Edits to a minibinder against a bacterial nuclear transport factor 2 family protein

Target, a bacterial nuclear transport factor 2 family protein (possibly one domain of it): MTPEEQLIQRYFEAFNRHDIEGVMACFHDHPLIVDSEGRRFEGREEVRRHYETSFALFPDGRCDLRLLTGHDGHGVAESLFHGTRPREGKVVEALGAEVVEVVNDKIKEIRDYHRPAPAKAA

Starting binder, 80 residues: GYKYKITIQKMELLRSGEIDWVEVLVQDKKNPDIQANWYAIVEDEGYKLKWTGKVTKKQVEEMEKEVKEFVDKLLEAQKQ

Folding the sequences together gives this model.
Amino acid sequence: MTPEEQLIQRYFEAFNRHDIEGVMACFHDHPLIVDSEGRRFEGREEVRRHYETSFALFPDGRCDLRLLTGHDGHGVAESLFHGTRPREGKVVEALGAEVVEVVNDKIKEIRDYHRPAPAKAA
Amino acid sequence: GYKYKITIQKMELLRSGEIDWVEVLVQDKKNPDIQANWYAIVEDEGYKLKWTGKVTKKQVEEMEKEVKEFVDKLLEAQKQ
Repeated sequence: MTPEEQLIQRYFEAFNRHDIEGVMACFHDHPLIVDSEGRRFEGREEVRRHYETSFALFPDGRCDLRLLTGHDGHGVAESLFHGTRPREGKVVEALGAEVVEVVNDKIKEIRDYHRPAPAKAA
Repeated sequence: GYKYKITIQKMELLRSGEIDWVEVLVQDKKNPDIQANWYAIVEDEGYKLKWTGKVTKKQVEEMEKEVKEFVDKLLEAQKQ
């Protein structure tokens, strides 16, 4: 397992515990997240609030890591997000991938390509 | 008058048609580059607010007042 793969695995483990400090510890001083809708979260404060919002929307949210590869400052992680909205128990699933850039053993950038899992053909 | 323009970006509904959560874009009317996304997440009693964006603490405090009023009106109107 490469250093990049170990870092990304720790990131998913922290996310799945809803451990915001563990998540943020994986990030560079000047991180960037680009979500699947193209929305940008620049800097540690924006990145932190991005995850805090996710945890608030889905108190049971989890990413099941499926494929992980990383080397030379890059990584790709495929995962299935699963969460429920508390009031009706509505299930939200999203299969996708995150392209990760690693600088100085920290996540510098994530480009997220998760989309809702198809409940039916489009 | 209000300092910020509030635009609904996304609204998720329960099967009943009641709002489960809503995302709004909040922009300073005089300088639209001053903006944040706010989320109102409805609970059994009331709602909680979350937000993202590059804004100062003062701007967050100002936005929160206007967002609360907007969300309160939105949720009240839904009952009609």

All structures and binding outcomes here came from prediction, and none was measured.

Mutant 1. The way I saw it, R15K was a predicted gain for binding. In this binder loop, arginine had rested against target E88 and made a backbone hydrogen bond with it. Lysine kept both contacts and the positive charge, so the contacts did not explain the gain. This mutant became the parent sequence.

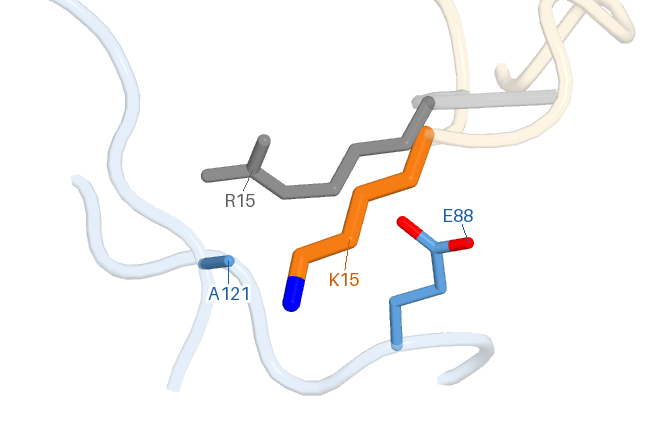
R15K near target E88 and A121, with the old side chain in gray, the new one in orange and target residues in blue. Each close-up shows one of several predicted models, with close polar atoms joined by dashes; the text goes by what most predictions agree on, which may be fewer bonds.

Mutant 2. Next came L14Y, which hurt predicted binding badly. Tyrosine lay against target R87 and E88, as leucine had, but binder I19, D20 and V42 all lost contacts with R87, which formed a salt bridge with binder E18 instead. The larger ring may have pushed that arginine out of place. The parent sequence kept L14.

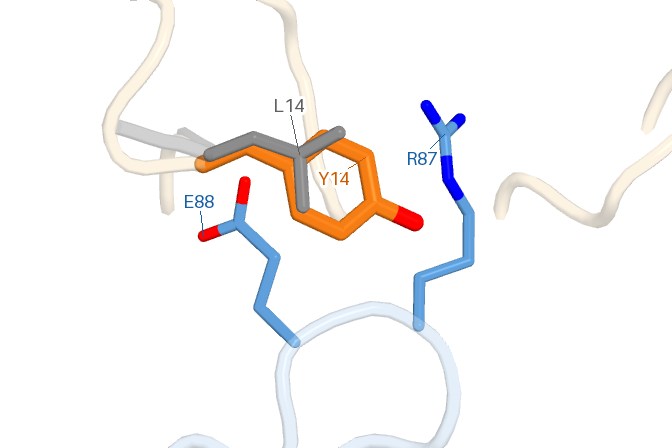
L14Y beside target R87 and E88.

Mutant 3. Looking at V42D, the predicted verdict was strongly unfavorable. Valine on the binder's third strand had pressed against target R87. Aspartate added a salt bridge to that contact, and binder E18 gained one too, but R87 lost its backbone hydrogen bond with binder I19 and its bridge to binder D20. The new charge seemed to draw R87 out of a better arrangement, and V42 stayed.

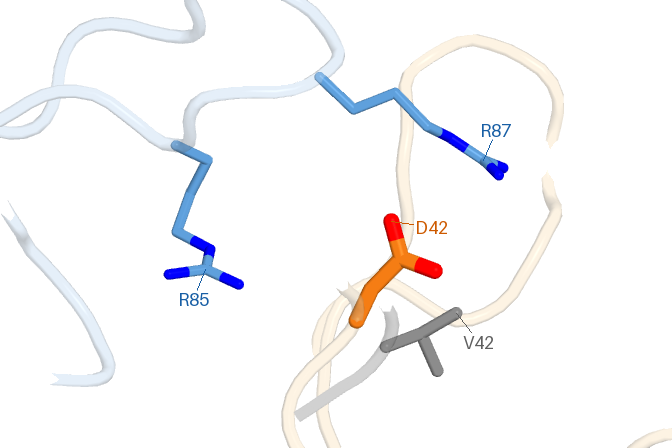
V42D with target R85 and R87.

Mutant 4. As I read it, Q9H was a non-event for predicted binding. Glutamine on the binder's first strand had only grazed target R39, and histidine did the same, which suggested a position too peripheral to matter much. The edit was not kept.

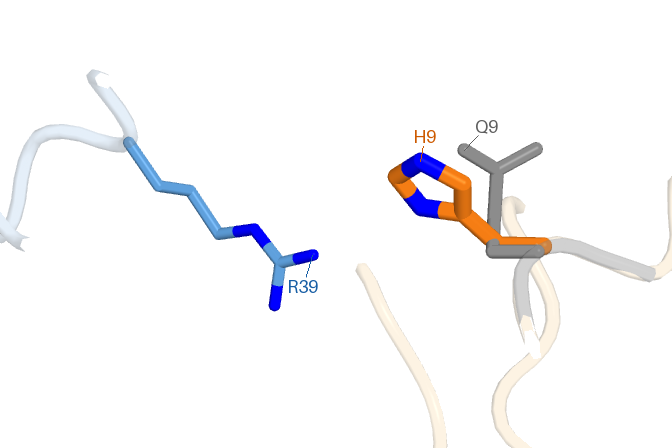
Q9H near target R39.

Mutant 5. Then there was I41V, which hurt predicted binding. Isoleucine on the binder's third strand had covered A56 and L57, a nonpolar patch on a target helix. Valine, one carbon smaller, reached only L57, and the poorer coverage probably accounted for the loss. I41 remained.

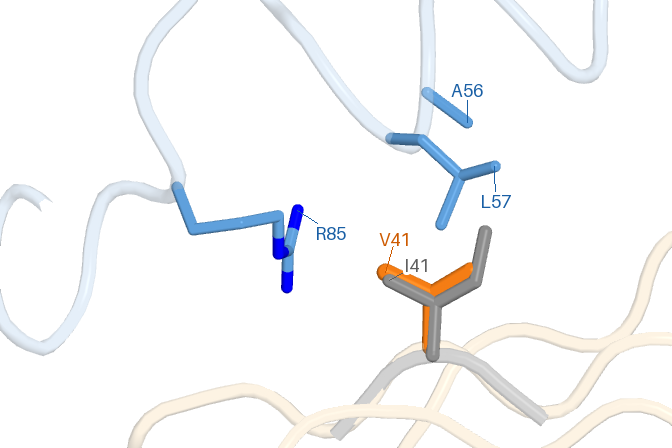
I41V with target A56, L57 and R85.

Mutant 6. For L14E, the computed verdict was strongly unfavorable. Leucine had nestled against target R87 and E88. With glutamate, the binder could not be placed reliably, so there were no new contacts to read. Lost nonpolar surface and repulsion from E88 were plausible but unconfirmed causes. The parent sequence stood.

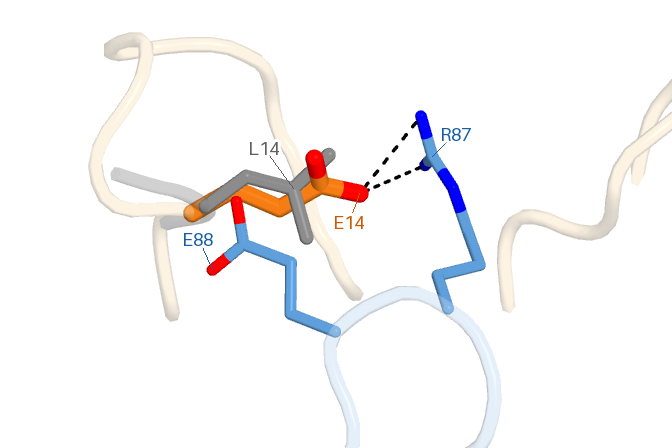
Position 14 in the L14E mutant, with target R87 and E88.

Mutant 7. To my eye, E12W/K50N/W51D was a large predicted loss. Binder W12 gained packing with target K90 and A119. On the binder's fourth strand, however, N50 only skimmed target T53 and A56, where lysine had sat firmly, and D51 traded tryptophan's packing against target R49 for a salt bridge. Binder T52 and K54 also lost packing with target R49 and E42, respectively. The strand appeared to loosen, though no single edit could be blamed, and none was kept.

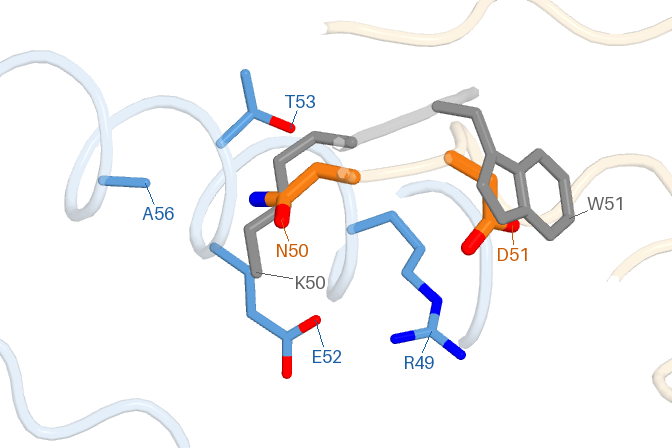
K50N and W51D with target R49, E52, T53 and A56.

Mutant 8. Next was W51Y/T52N, which helped predicted binding. Binder Y51 kept an aromatic ring against target R49 and added a hydrogen bond to it. Binder N52 retained threonine's contacts with target F41 and R49, and also reached target E46, hydrogen bonding to its backbone. Binder K54 swapped its backbone bond to E46 for a salt bridge, while binder G53 lost its bond to R49 and binder K50 slipped off target T53. The new polar contacts apparently outweighed the losses. Both edits, whose shares could not be separated, entered the parent sequence.

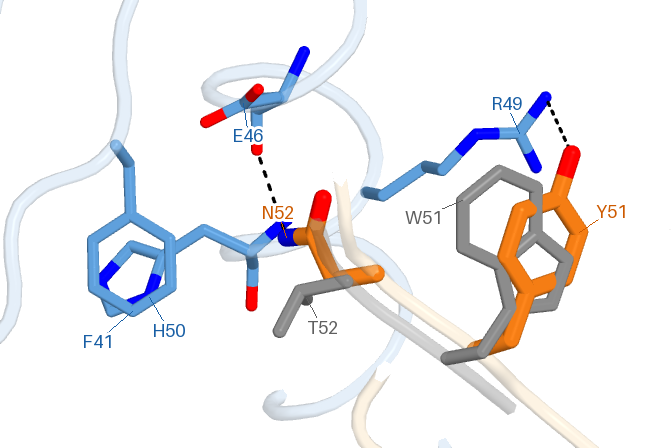
W51Y and T52N with target F41, E46, R49 and H50.

Mutant 9. Looking at K15R, the predicted verdict was unfavorable. This reversal made the same backbone hydrogen bond and packing with target E88 as lysine. The result agreed with mutant 1, again with no visible cause in the contacts. K15 stayed.

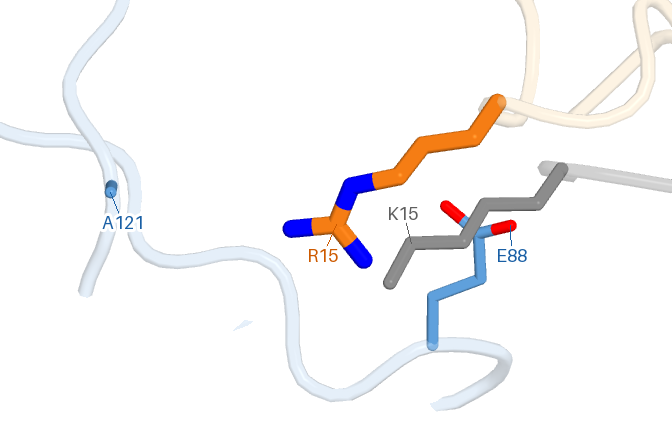
K15R near target E88 and A121.

Mutant 10. The way I saw it, K15V/E43I/Y51H was a loss for predicted binding. Binder V15 preserved the contacts with target E88, though without a positive charge, and I43 gave up glutamate's faint touch on target R87. Binder H51 hardly reached target R49, which tyrosine had both leaned on and hydrogen bonded, and binder K54 lost packing with target E46. The weaker hold on R49 was a plausible cause but was not isolated. All three edits were dropped.

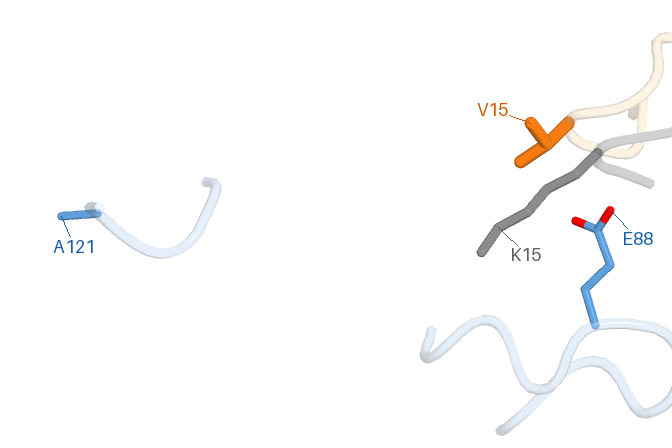
K15V near target E88 and A121.

Mutant 11. Then came W21Y/E23R/K50F, which helped predicted binding. On the binder's second strand, Y21 sat against target L57 and R85, as tryptophan had. Binder R23 replaced glutamate's salt bridge to target R39 with one to target E37, and lay along R39 despite their like charges. Binder F50 settled onto target A56, which lysine had by then only brushed. Binder Y39 gained contact with target L57, while K54 lost packing with target E46. Fuller cover of the nonpolar patch may have helped, and all three edits joined the parent sequence.

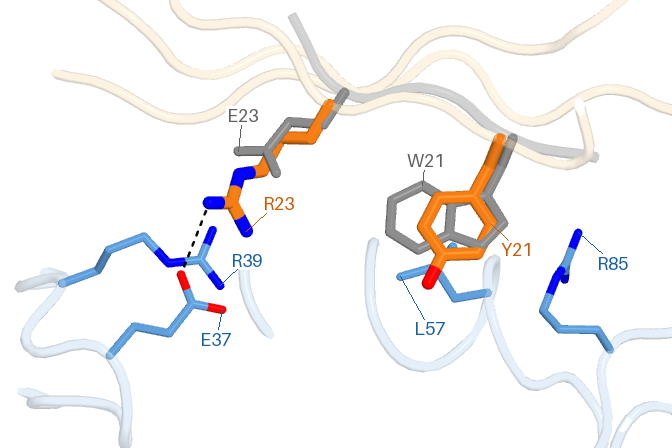
W21Y and E23R with target E37, R39, L57 and R85.

Mutant 12. For I19E/I41V, the modelled verdict was strongly unfavorable. Binder E19 kept the loop's backbone hydrogen bond to target R87, but R87 left binder V42 and paired with binder D44. Binder V41 again held target L57 and missed A56. Since I41V had already cost something in mutant 5, the acid could not take all the blame. Neither edit was kept.

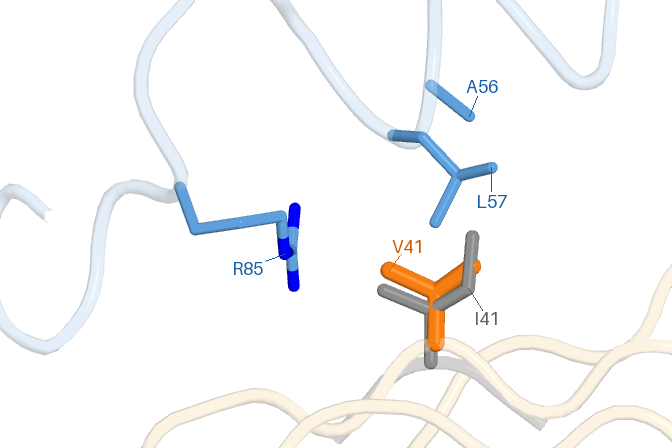
I41V with target A56, L57 and R85.

Mutant 13. As I read it, D20Q/F50H/N52Q was a large predicted loss. Binder Q20 exchanged the salt bridge to target R85 for packing with R85 and P86 and a hydrogen bond to the P86 backbone. Binder H50 touched target T53 as well as A56, while the longer Q52 kept target F41 but left E46 and R49 for the target's own H50. Binder L14 and K15 both came away from target E88, and binder E12 and E18 bridged to target R85 and R87, respectively. The rearrangement was too broad to assign to one edit, and the parent sequence stood.

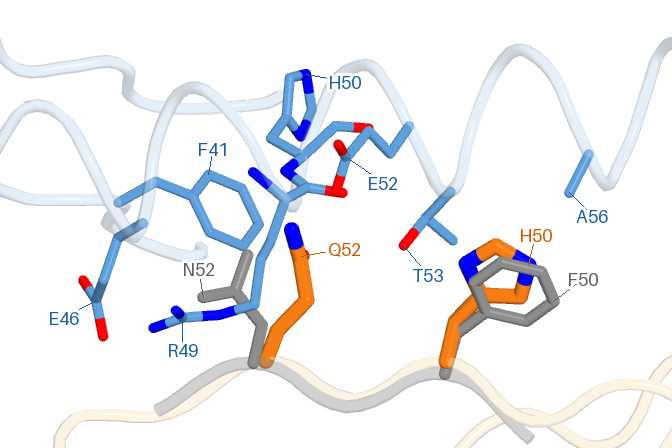
F50H and N52Q with target F41, E46, R49, H50, T53 and A56.

Mutant 14. Next came R23E, which hurt predicted binding. Glutamate recovered the salt bridge to target R39 but gave up the one to target E37 and the packing along R39, and binder Y39 lost target L57. This isolated one edit from mutant 11 and suggested that arginine's contacts outweighed the nearby like charge. R23 was retained.

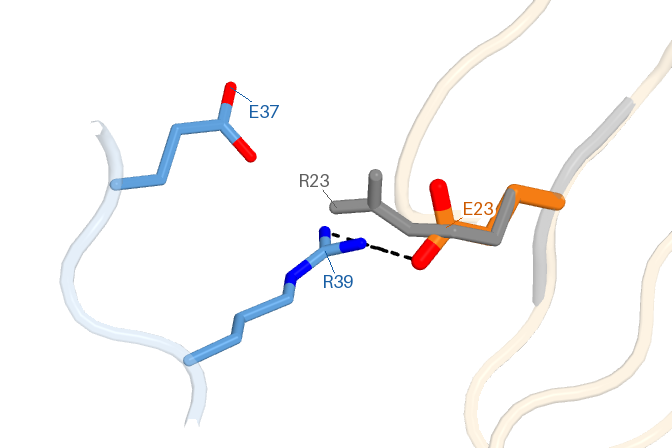
R23E with target E37 and R39.

Mutant 15. Looking at K54V, the predicted verdict was unfavorable. Lysine in this binder loop had lain against target E42 and formed salt bridges with both E42 and E46. Short, uncharged valine made only a backbone hydrogen bond to E46. The acidic pair seemed to call for a long, positive side chain, and K54 stayed.

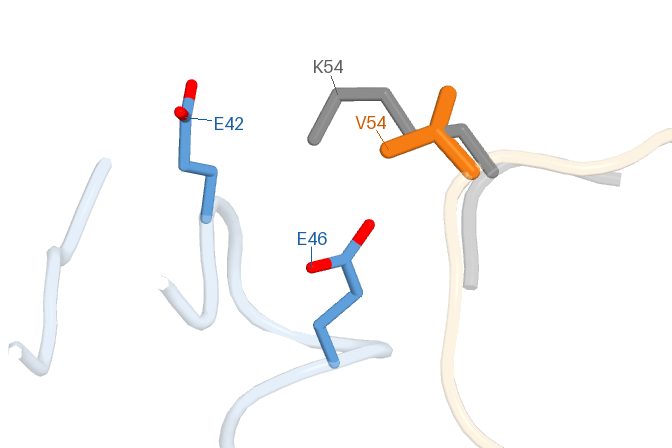
K54V with target E42 and E46.

Mutant 16. To my eye, I41K was a large loss for computed binding. Lysine touched target L57 but not A56. Binder Y21 lost target R85, which met binder E12 instead, and binder Y39 lost L57. A charge on this nonpolar patch probably unsettled the neighboring rings as well. The edit was discarded.

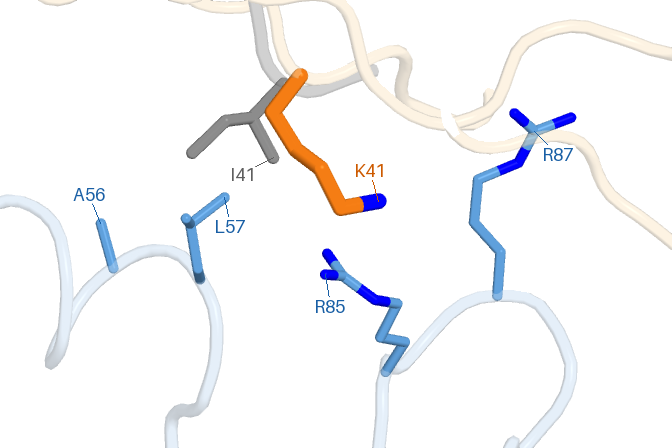
I41K with target A56, L57, R85 and R87.

Mutant 17. Then there was K15R again, which this time left predicted binding about the same. Either residue made the backbone hydrogen bond and packing with target E88. Set against mutants 1 and 9, this suggested that lysine's advantage depended on the rest of the binder, or partly reflected variation between predictions. The parent sequence kept K15.

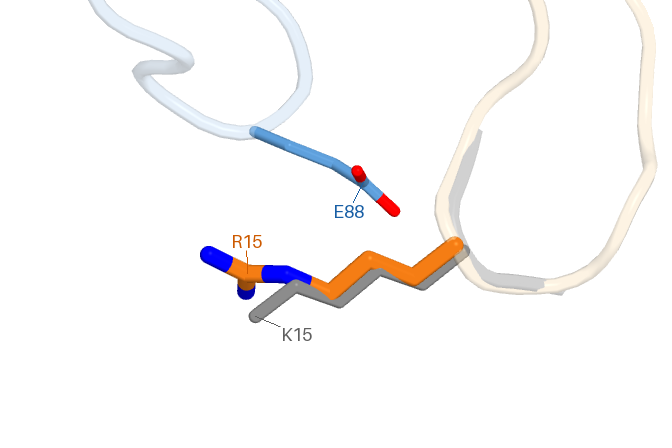
K15R beside target E88.

Mutant 18. For Y21I/I41A, the predicted verdict was strongly unfavorable. Binder I21 still met target L57 and R85, but A41 lost target A56 and scarcely reached L57. Binder Y39 also lost L57, and binder K54 let go of target E42. New contacts, including a salt bridge from binder K10 to target E37, did not compensate. Shrinking both side chains likely left the nonpolar patch underfilled, and neither edit was kept.

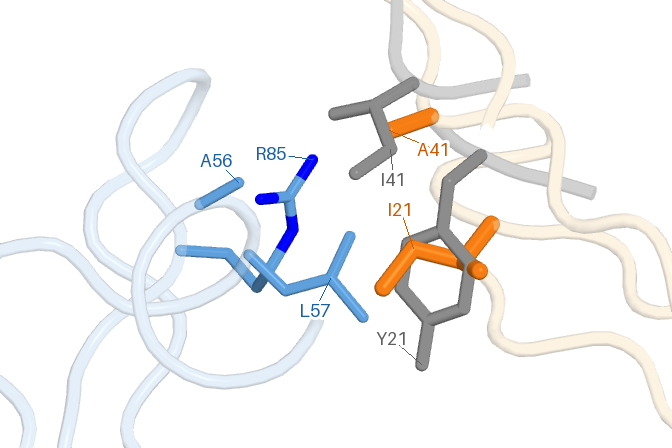
Y21I and I41A with target A56, L57 and R85.

Mutant 19. The way I saw it, R23L/Y39R was a large predicted loss. Binder L23 lost the salt bridge to target E37 and made only glancing contact with target R39. Arginine at binder position 39 gave up tyrosine's packing with target T53 and L57 and put a like charge near target R39. Binder F50 and Y51 gained contacts, but N52 lost packing with target E46 and R49, and K54 lost its bridge to E46. Either edit could have driven the loss, and both were dropped.

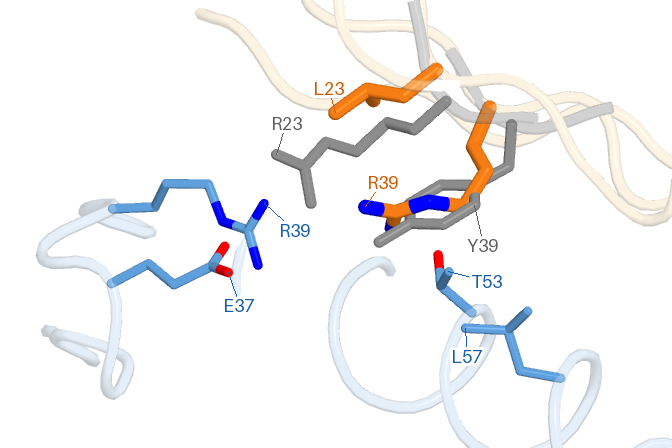
R23L and Y39R with target E37, R39, T53 and L57.

The best design was mutant 11, which carried R15K/W21Y/E23R/K50F/W51Y/T52N relative to the start. It was predicted to bind far better than the starting binder, with a confidently modelled interface.

Final binder: GYKYKITIQKMELLKSGEIDYVRVLVQDKKNPDIQANWYAIVEDEGYKLFYNGKVTKKQVEEMEKEVKEFVDKLLEAQKQ

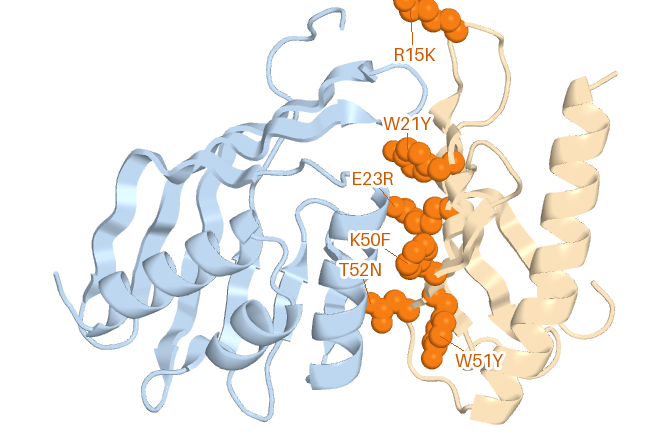
The final complex, with the target in pale blue, the binder in pale orange and side chains that differ from the start as orange spheres.

Overall, the predictions favored covering the target's helical patch of T53, A56 and L57 with nonpolar and aromatic side chains: binder I41 together with Y21, Y39 and F50. Along target E46 and R49, they favored a hydrogen-bonding ring at binder 51 and a short amide at 52, which were introduced as a pair. Positive charges suited binder 54, facing target E42 and E46, and binder 23, facing target E37. Around target R85, R87 and E88, the favored arrangement had moderately sized nonpolar residues at binder 14 and 42, aspartate at 20, and backbone hydrogen bonds from 15 and 19, with lysine at 15 matching or beating arginine.

The predictions disfavored a smaller or charged residue at binder 41, tyrosine or glutamate at 14, and acids placed to catch target arginines at the expense of existing contacts. New salt bridges appeared in several of the worst mutants, so an added ion pair was best judged by the packing and hydrogen bonds it displaced.